# Engineering an antibody Fv against a DUF433 domain-containing protein

A surface that mixes charged and oily side chains poses a chemical problem. Hydrophobic groups favor burial, whereas charged groups give up water at a cost unless a partner replaces it. The site considered here, on a DUF433 domain-containing protein from the Terrabacteria group, is such a mixture. Every structure below is a model, and each verdict on binding comes from computation rather than measurement.

Target sequence: MIARQPGIRRGRPILAGTSVSVNRIVRWHKQGIAPEEIGRRIGHVSIAQIYAALTYYHANREAVEADMAGEDEEADRLEQEWYEAERGQR

Starting Fv: VH: QVQLVQSGAEVKKPGASVKVSCKAFGYTFTDYFIHWVRQAPGQGLEWVGWINSEVGETNYAQKFQGRVTMTRDTSISTAYMELSRLRSDDTAVYYCARFFEIDEALDIWGQGTMVTVSS VL: DIQMTQSPSSVSASVGDRVTIACRASESVYNGLNWYQQRPGKAPQLLIYAASRLRSGVPSRFSGSGSGTDFTLTINSLQPEDFATYYCQQSGFYSSTFGGGTKLEIK

The two are predicted to dock like this:
């Protein structure tokens, strides 16, 4: 149920046959969003796939947490680059 | 510079189709979904749907199911929205916008494409 | 789907005033609520995401609050450049809806 595929989510763990990352599911899980609601948000995955992602997270917690922290750093860098580009155009 | 540049204004007759393009610059096109949002004159924003630029998966608002088709060409970093069987109430500015997944928000918008449907 | 109701539909205020705009979701959207500013003739611009987080470069006089179904956008010490229409959006990640908009006019 969990796979890695080159060229999808930069090889991050995904629900097999989709482009939905484990990190996306875990981020909602950490916000307190129930697995059933996570499934409704995505709309094309089963509850079994949601629980598979959560099981993967708990079995690989340190690696998943480190990868999500790296995503956060990248997001912060991209937002700052956008802001600097907008300011430079003024 | 990160930006989305859309194709020019279109004038169409009822029953025709229109295809609007949205070209991405300054970022990796396949890393972000593209959403389409329209705005009729004097009216609010209406979500039309999204395309996953990486794999081509789409999701459309129920109102547009069966009339809208979203595609992309990754070799030229371009998304497309085609709306068929046009009617006068499809007259609107059509925007493309980049979806930033971490923020769950539309952070970069195209300039908009006016589509006018009149006889 | 989730309906977003904005109020008021328009507001007239003076420079320096405090303005509050409300947005209500028909069911809980948790913190998945964004605010956009649209100046006349321009594309919308993201102001606030995740209910309360300001986008880089947005002046601190803007703030967002709320969770679940009831949300507010507040502008402290209104400036002339804040004349615009404001939209809330439930982000939903895979589907979305916008509020009807609030037009802010400066007296």
């Amino acid at each position: 149920m969990i796979a890695r595929q080159p060229g999808i989510r930069r090889g991050r763990p995904i629900l097999a046959g989709t482009s939905v990352s484990v990190n996306r599911i875990v981020r909602w899980h950490k916000q307190g969003i129930a697995p059933e609601e996570i499934g409704r948000r995505i709309g094309h995955v089963s509850i079994a796939q949601i629980y598979a992602a959560l099981t993967y997270y708990h079995a690989n917690r340190e690696a998943v947490e480190a990868d999500m922290a790296g995503e956060d750093e990248e997001a912060d860098r991209l937002e700052q680059e956008w802001y600097e580009a907008e300011r430079g155009q003024r | 510079q990160v930006q989305l540049v859309q194709s020019g204004a279109e004038v169409k007759k009822p029953g025709a189709s229109v295809k609007v393009s949205c070209k991405a610059f300054g970022y990796t096109f396949t890393d972000y979904f593209i959403h389409w949002v329209r705005q009729a004159p004097g009216q609010g924003l209406e979500w039309v749907g999204w395309i996953n630029s990486e794999v081509g998966e789409t999701n459309y608002a129920q109102k547009f199911q069966g009339r809208v088709t979203m595609t992309r060409d990754t070799s030229i970093s371009t998304a497309y929205m085609e709306l068929s069987r046009l009617r006068s109430d499809d007259t609107a500015v059509y925007y493309c916008a980049r979806f930033f997944e971490i923020d769950e928000a539309l952070d970069i918008w195209g300039q908009g494409t006016m589509v006018t449907v009149s006889s | 789907d989730i309906q977003m109701t904005q109020s008021p539909s328009s507001v007239s205020a003076s420079v320096g005033d405090r303005v509050t705009i409300a947005c209500r979701a028909s069911e809980s959207v948790y913190n998945g609520l964004n605010w956009y500013q649209q100046r006349p003739g321009k594309a919308p611009q993201l102001l606030i995401y995740a209910a309360s987080r300001l986008r880089s470069g947005v002046p601190s006089r803007f703030s967002g609050s709320g969770s679940g179904t009831d949300f507010t956008l507040t502008i402290n010490s209104l400036q002339p450049e804040d004349f615009a229409t404001y939209y809330c959006q439930q982000s939903g990640f895979y589907s979305s809806t916008f509020g009807g908009g609030t037009k802010l006019e400066i007296k």

Numbering is sequential along each chain. Binder residues are marked VH or VL, and unmarked residues belong to the target. The starting Fv serves as the current lead until a design outranks it.

## Design 1: VL Tyr30 to Ser

The takeaway for VL Tyr30 to Ser is that predicted binding deteriorates. This CDR-L1 tyrosine rests against Ile33 and Glu37. The variant cannot be placed reliably on the target, so its contacts are unknown, but serine is probably too small to cover that surface. Tyrosine stays.

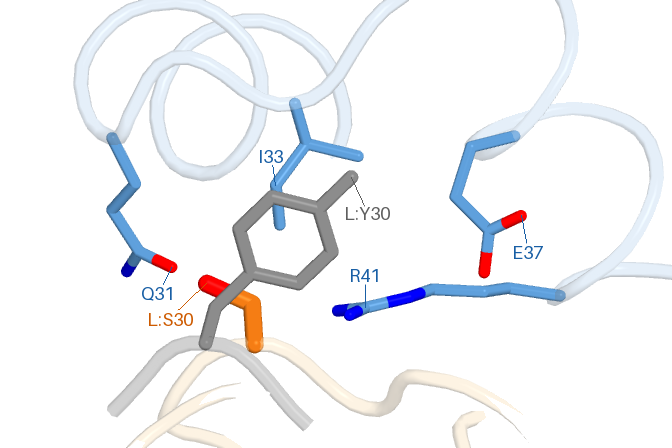
VL Tyr30 (gray) to Ser (orange), with target Gln31, Ile33, Glu37 and Arg41 in blue. Here and below, any dashes link polar atoms that lie close in one sampled model; the description keeps to bonds found in a majority of the models.

## Design 2: VL Tyr49 to Ser

Against the target, the VL Tyr49 to Ser variant is predicted to perform far better than the current lead. The framework tyrosine only grazes Glu79, and serine makes no lasting contact. Elsewhere, VL Arg53 gains a salt bridge to Asp76 and VL Glu27 to Arg40, while VH Glu54 loses its hydrogen bond to the Ile8 backbone. Removing the ring may give VL Arg53 room to reach the acidic helix. This design becomes the current lead.

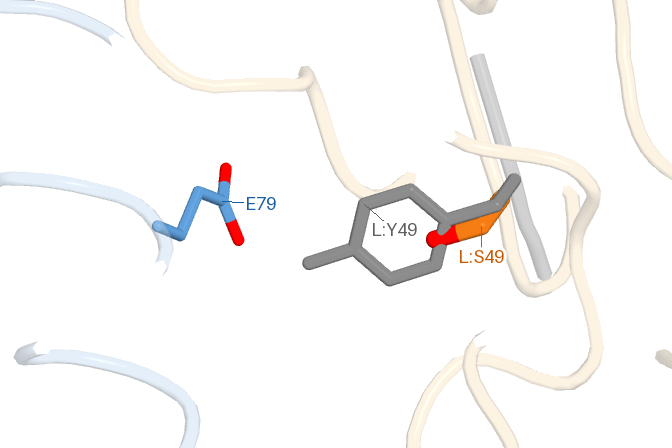
VL Tyr49 to Ser beside target Glu79.

## Design 3: VH Asp103 to Leu

Changing VH Asp103 to Leu leaves the modelled hold on the target about the same. The CDR-H3 aspartate sits near the similarly charged Glu79, which leucine merely brushes. Any relief from repulsion may be offset by the loss of hydrogen bonding between VL Ser56 and Glu79. The mutation is not kept.

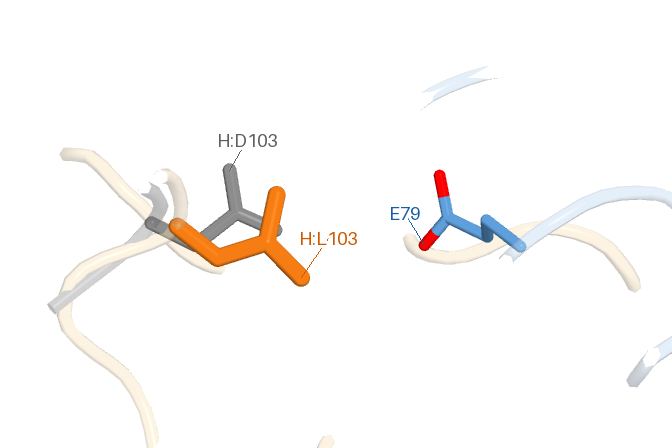
VH Asp103 to Leu beside target Glu79.

## Design 4: VL Tyr94 to Pro

With VL Tyr94 to Pro, predicted binding goes down sharply. The CDR-L3 tyrosine lies against Trp28, Arg41 and Ile42, whereas the variant yields no dependable model of the complex. Proline removes the aromatic surface and restricts the backbone, and either could be responsible. The current lead stands.

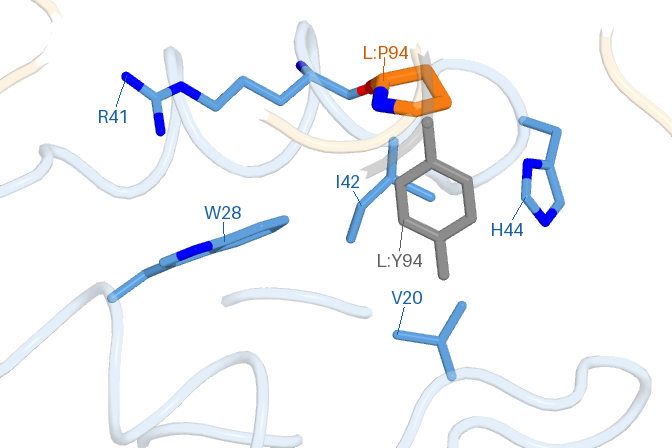
VL Tyr94 to Pro, with target Trp28, Arg41 and Ile42.

## Design 5: VH Glu104 to Asp

VH Glu104 to Asp is expected to make a poorer binder than the current lead. In CDR-H3, aspartate preserves the salt bridge to Arg24 and the hydrogen bond to Trp28, but no longer packs against Arg24. Nearby VH Glu101 also trades its salt bridge with that arginine for packing. Since the charge is unchanged, reach appears to matter. Glutamate stays.

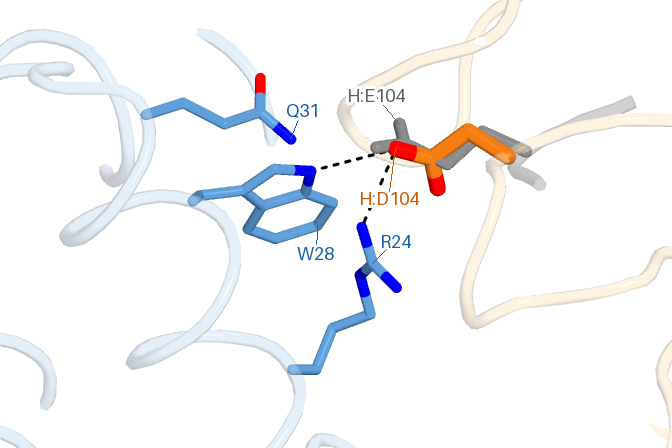
VH Glu104 to Asp, with target Arg24, Trp28 and Gln31.

## Design 6: VL Gly32 to Phe

For VL Gly32 to Phe, the takeaway is that predicted binding improves. Glycine at this CDR-L1 position makes no stable contact, while phenylalanine settles against Trp28, Gln31 and Ile33. VL Asn31 also gains a hydrogen bond to Gln31. Covering this largely hydrophobic patch plausibly outweighs some lost CDR-L3 packing. This design becomes the current lead.

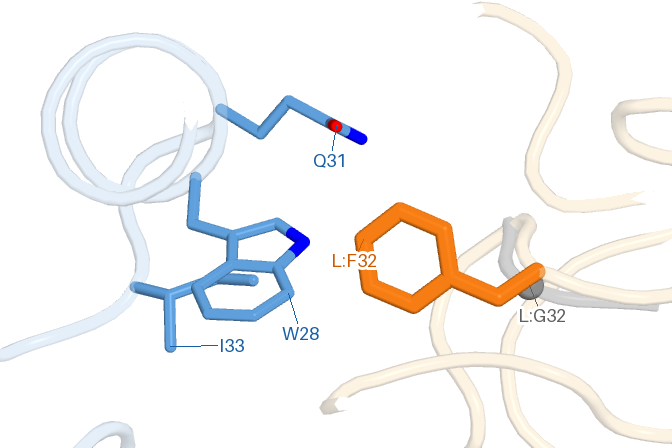
VL Gly32 to Phe, with target Trp28, Gln31 and Ile33.

## Design 7: VH Glu104 to Gly, VL Asn31 to Glu, VL Tyr94 to Ser

The variant combining VH Glu104 to Gly, VL Asn31 to Glu and VL Tyr94 to Ser is predicted to perform far worse than the current lead. Glycine abandons Arg24 and Trp28, and the new glutamate loses the hydrogen bond to Gln31. Serine exchanges packing against Val20, Arg24 and Trp28 for a hydrogen bond to the Arg41 backbone. No single mutation can be blamed, and none is kept.

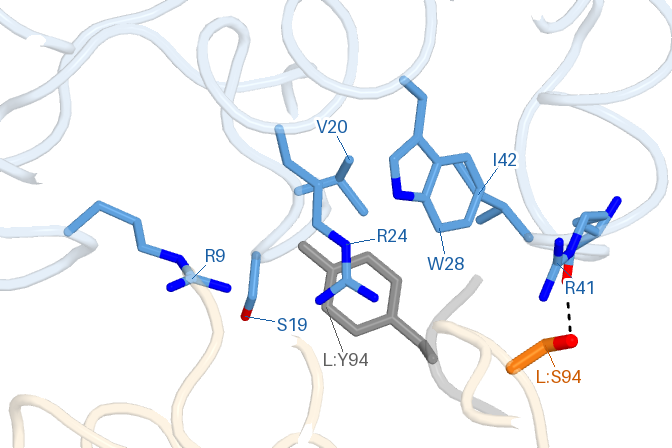
VL Tyr94 to Ser, with target Val20, Arg24, Trp28 and Arg41.

## Design 8: VL Tyr94 to Trp

Changing VL Tyr94 to Trp loosens the modelled hold. Tryptophan keeps Val20 and Trp28, adds Ser19 and Ile42, and hydrogen-bonds to His44, but leaves Arg24. VH Glu101 loses its backbone hydrogen bond to Arg24, and VL Phe93 loses Ile38. The larger ring may gain its contacts at its neighbors' expense. The current lead is unchanged.

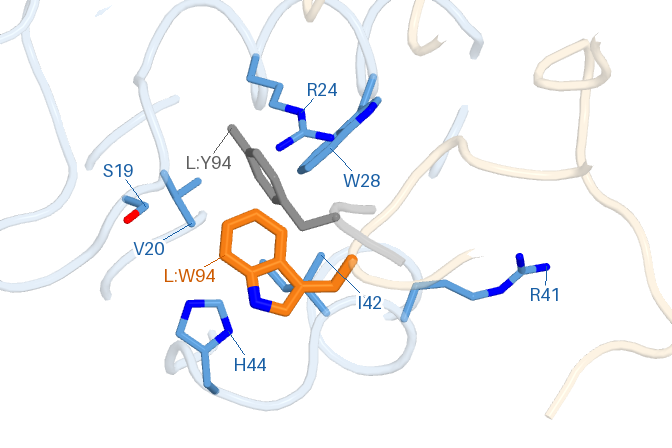
VL Tyr94 to Trp, with target Val20, Arg24, Trp28 and His44.

## Design 9: VL Phe93 to Tyr

Computed binding falls steeply with VL Phe93 to Tyr. The CDR-L3 phenylalanine nestles among Trp28, Ile33, Ile38, Arg41 and Ile42. Tyrosine keeps Ile42 but otherwise shifts to Val20, Arg24 and His44, suggesting that the mostly oily pocket accommodates a hydroxyl poorly. Phenylalanine stays.

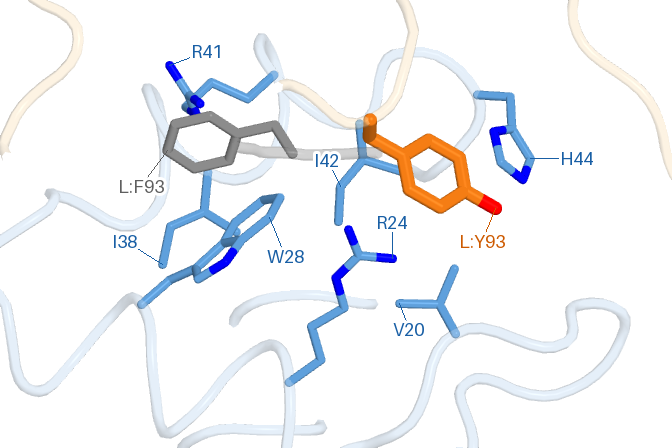
VL Phe93 to Tyr, with target Arg24, Trp28, Ile38 and Ile42.

## Design 10: VL Phe93 to Arg

VL Phe93 to Arg is expected to make a far poorer binder. Arginine gives up the ring's packing and forms a salt bridge with Glu37, while approaching the positive Arg40. An ion pair beside a repelling charge apparently cannot replace hydrophobic burial. The mutation is dropped.

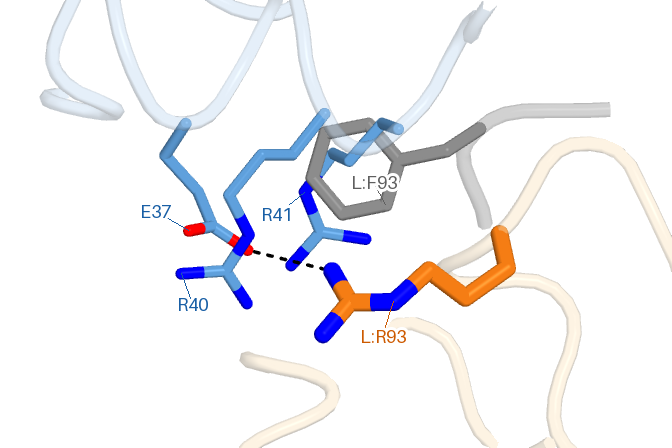
VL Phe93 to Arg, with the earlier binder overlaid on the new pose, near target Glu37, Arg40 and Arg41.

## Design 11: VL Ser56 to Lys, VL Gly92 to Tyr, VL Tyr94 to Trp

The takeaway for VL Ser56 to Lys, VL Gly92 to Tyr and VL Tyr94 to Trp together is that predicted binding improves. In CDR-L2, lysine loses serine's side-chain hydrogen bond to Glu79, keeps the backbone one, and extends packing from Glu79 and Tyr83 to Gln80. In CDR-L3, where glycine had no persistent contact, VL Tyr92 hydrogen-bonds to Glu37 and leans on Arg41. Tryptophan retains Arg24 and Trp28 but not Val20.

Tryptophan alone was unfavorable in design 8, so its companions may either compensate for it or alter its fit. All three mutations enter the current lead.

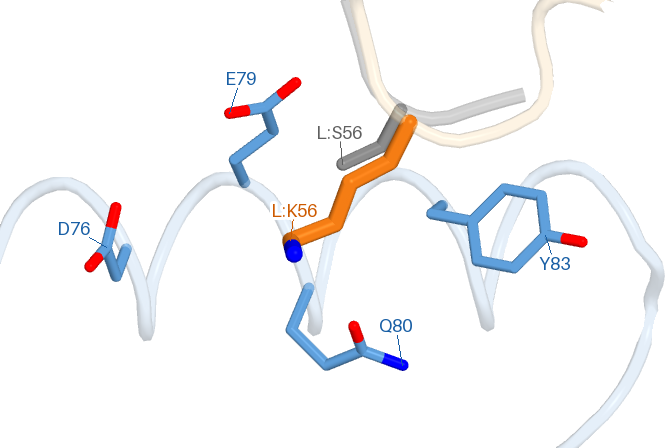
VL Ser56 to Lys, with target Asp76, Glu79, Gln80 and Tyr83.

## Design 12: VH Glu104 to Leu, VL Lys56 to Arg, VL Tyr92 to Trp

Against the target, the variant with VH Glu104 to Leu, VL Lys56 to Arg and VL Tyr92 to Trp is predicted to perform far worse. Leucine touches Arg24 but forfeits the salt bridge and the hydrogen bond to Trp28. Arginine adds a hydrogen bond to Gln80, while tryptophan spreads onto Trp28 and Ile33 and loses the hydrogen bond to Glu37. Lost polar pairing is a plausible cause, though the effects cannot be separated. None is kept.

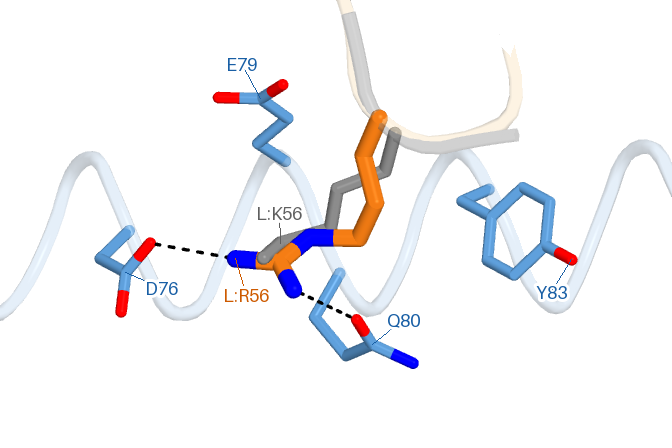
VL Lys56 to Arg, with target Asp76, Glu79, Gln80 and Tyr83.

## Design 13: VL Trp94 to Ile

Changing VL Trp94 to Ile makes the modelled hold much looser. Isoleucine leaves Arg24 and Trp28 and only skims Arg41 and Ile42. Hydrophobicity alone seems insufficient where a flat ring can lie against arginine and tryptophan. The current lead stands.

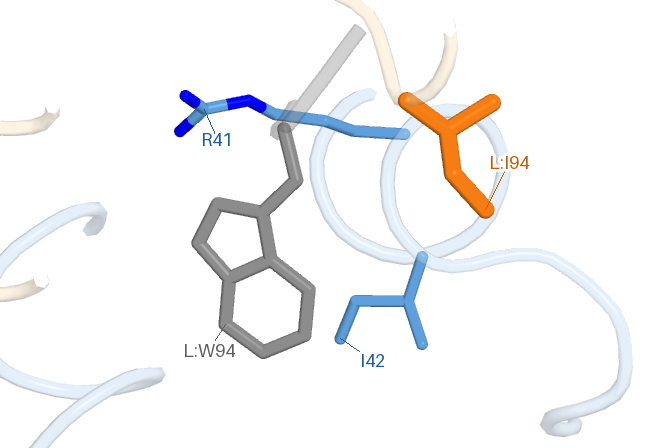
VL Trp94 to Ile, with the earlier binder overlaid on the new pose, near target Arg41 and Ile42.

## Design 14: VL Phe93 to Tyr

With VL Phe93 to Tyr, now flanked by VL Tyr92 and VL Trp94, predicted binding again drops sharply. Tyrosine retains Arg41 but loses Trp28, Ile33 and Ile38. The same outcome in a different loop suggests that the hydroxyl itself is the difficulty. Phenylalanine stays.

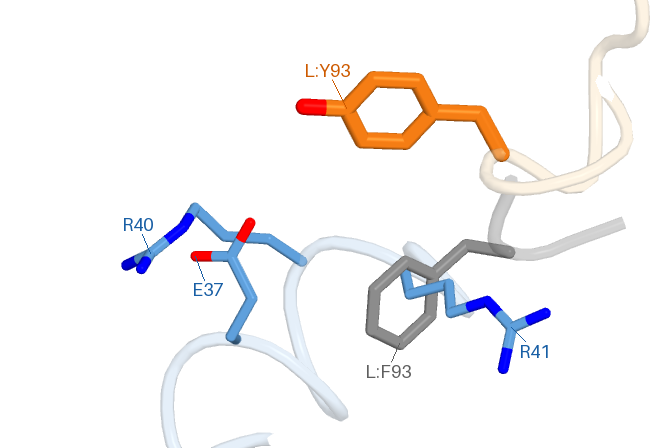
VL Phe93 to Tyr, with the earlier binder overlaid on the new pose, near target Glu37, Arg40 and Arg41.

## Design 15: VH Phe33 to Tyr, VL Lys56 to Ser, VL Trp94 to Tyr

Together, VH Phe33 to Tyr, VL Lys56 to Ser and VL Trp94 to Tyr are expected to make a poorer binder. Either CDR-H1 ring scarcely reaches Arg9. Serine gains side-chain hydrogen bonds to Glu79 and Gln80 but loses packing against Gln80, and VL Tyr94 keeps Trp28 without Arg24. Reduced packing may explain the combined result. All three are discarded.

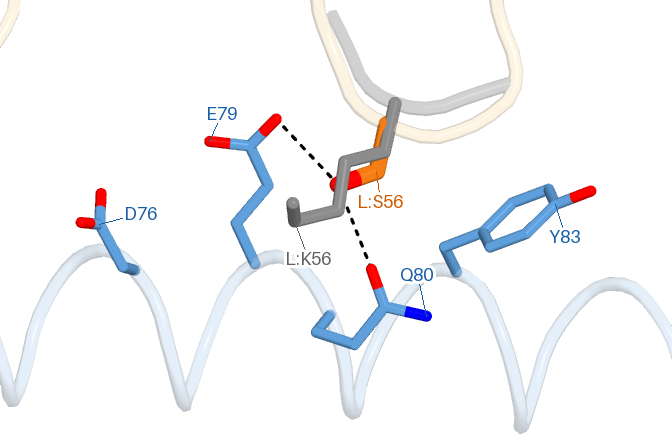
VL Lys56 to Ser, with target Asp76, Glu79, Gln80 and Tyr83.

## Design 16: VL Arg55 to Tyr

For VL Arg55 to Tyr, the takeaway is that predicted binding deteriorates greatly. Tyrosine preserves this CDR-L2 residue's contact with Trp82 and adds Glu79, but VL Lys56 loses its backbone hydrogen bond to Glu79 and its packing against Gln80. The ring may displace the loop, and it removes positive charge near an acidic helix. Arginine stays.

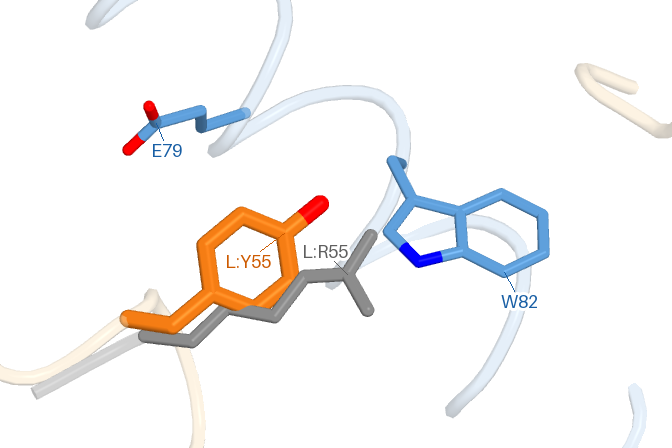
VL Arg55 to Tyr, with target Glu79 and Trp82.

## Design 17: VH Glu54 to Asp, VL Glu27 to Tyr, VL Tyr92 to Gln

The variant with VH Glu54 to Asp, VL Glu27 to Tyr and VL Tyr92 to Gln is predicted to perform far worse than the current lead. In CDR-H2, the shorter aspartate loses packing against Ile8 and a hydrogen bond to the Arg9 backbone. In CDR-L1, tyrosine replaces a salt bridge to Arg41 with packing. Glutamine hydrogen-bonds to Arg41 instead of Glu37. Any of these could contribute, and none is kept.

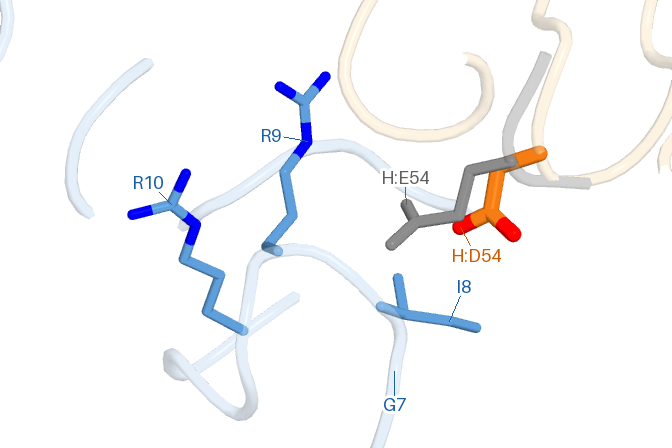
VH Glu54 to Asp, with target Gly7, Ile8, Arg9 and Arg10.

## The resulting Fv

Design 11 is the best overall, with a confidently modelled interface and far better predicted binding than the start. It carries VL Gly32 to Phe, VL Tyr49 to Ser, VL Ser56 to Lys, VL Gly92 to Tyr and VL Tyr94 to Trp.

Final Fv: VH: QVQLVQSGAEVKKPGASVKVSCKAFGYTFTDYFIHWVRQAPGQGLEWVGWINSEVGETNYAQKFQGRVTMTRDTSISTAYMELSRLRSDDTAVYYCARFFEIDEALDIWGQGTMVTVSS VL: DIQMTQSPSSVSASVGDRVTIACRASESVYNFLNWYQQRPGKAPQLLISAASRLRKGVPSRFSGSGSGTDFTLTINSLQPEDFATYYCQQSYFWSSTFGGGTKLEIK

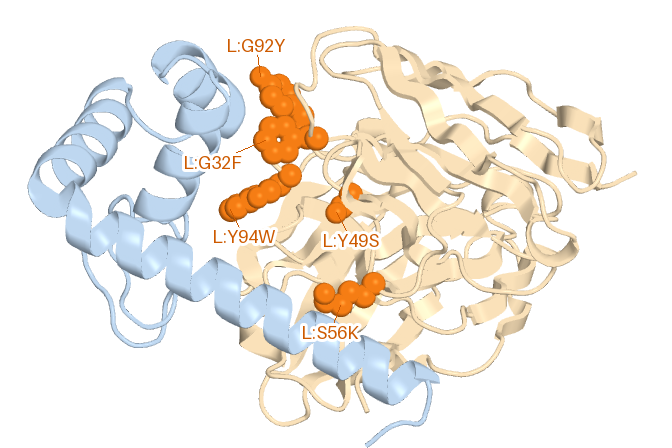
The whole final complex, with the target pale blue, the binder pale orange and side chains that differ from the start as orange spheres.

## What this target wants from a binder

The predictions favor aromatic coverage around Trp28 and Ile33, supplied by VL Tyr30, VL Phe32 and VL Phe93. At VL position 94 they favor tyrosine or tryptophan, with tryptophan supported only alongside VL Tyr92 and VL Lys56.

Around that patch, they favor complementary charge with sufficient reach. VH Glu101 and VH Glu104 pair with Arg24, while VL Arg53 pairs with Asp76 and Glu79. Along that acidic helix, they prefer VL Arg55 against Trp82 and a small serine over tyrosine at VL position 49.

The models argue against a hydroxyl or positive charge at VL position 93, removing the ring at VL position 30 or 94, tyrosine at VL position 55, and shortening VH Glu104. They also caution against bulk that adds contacts of its own while disturbing those of its neighbors.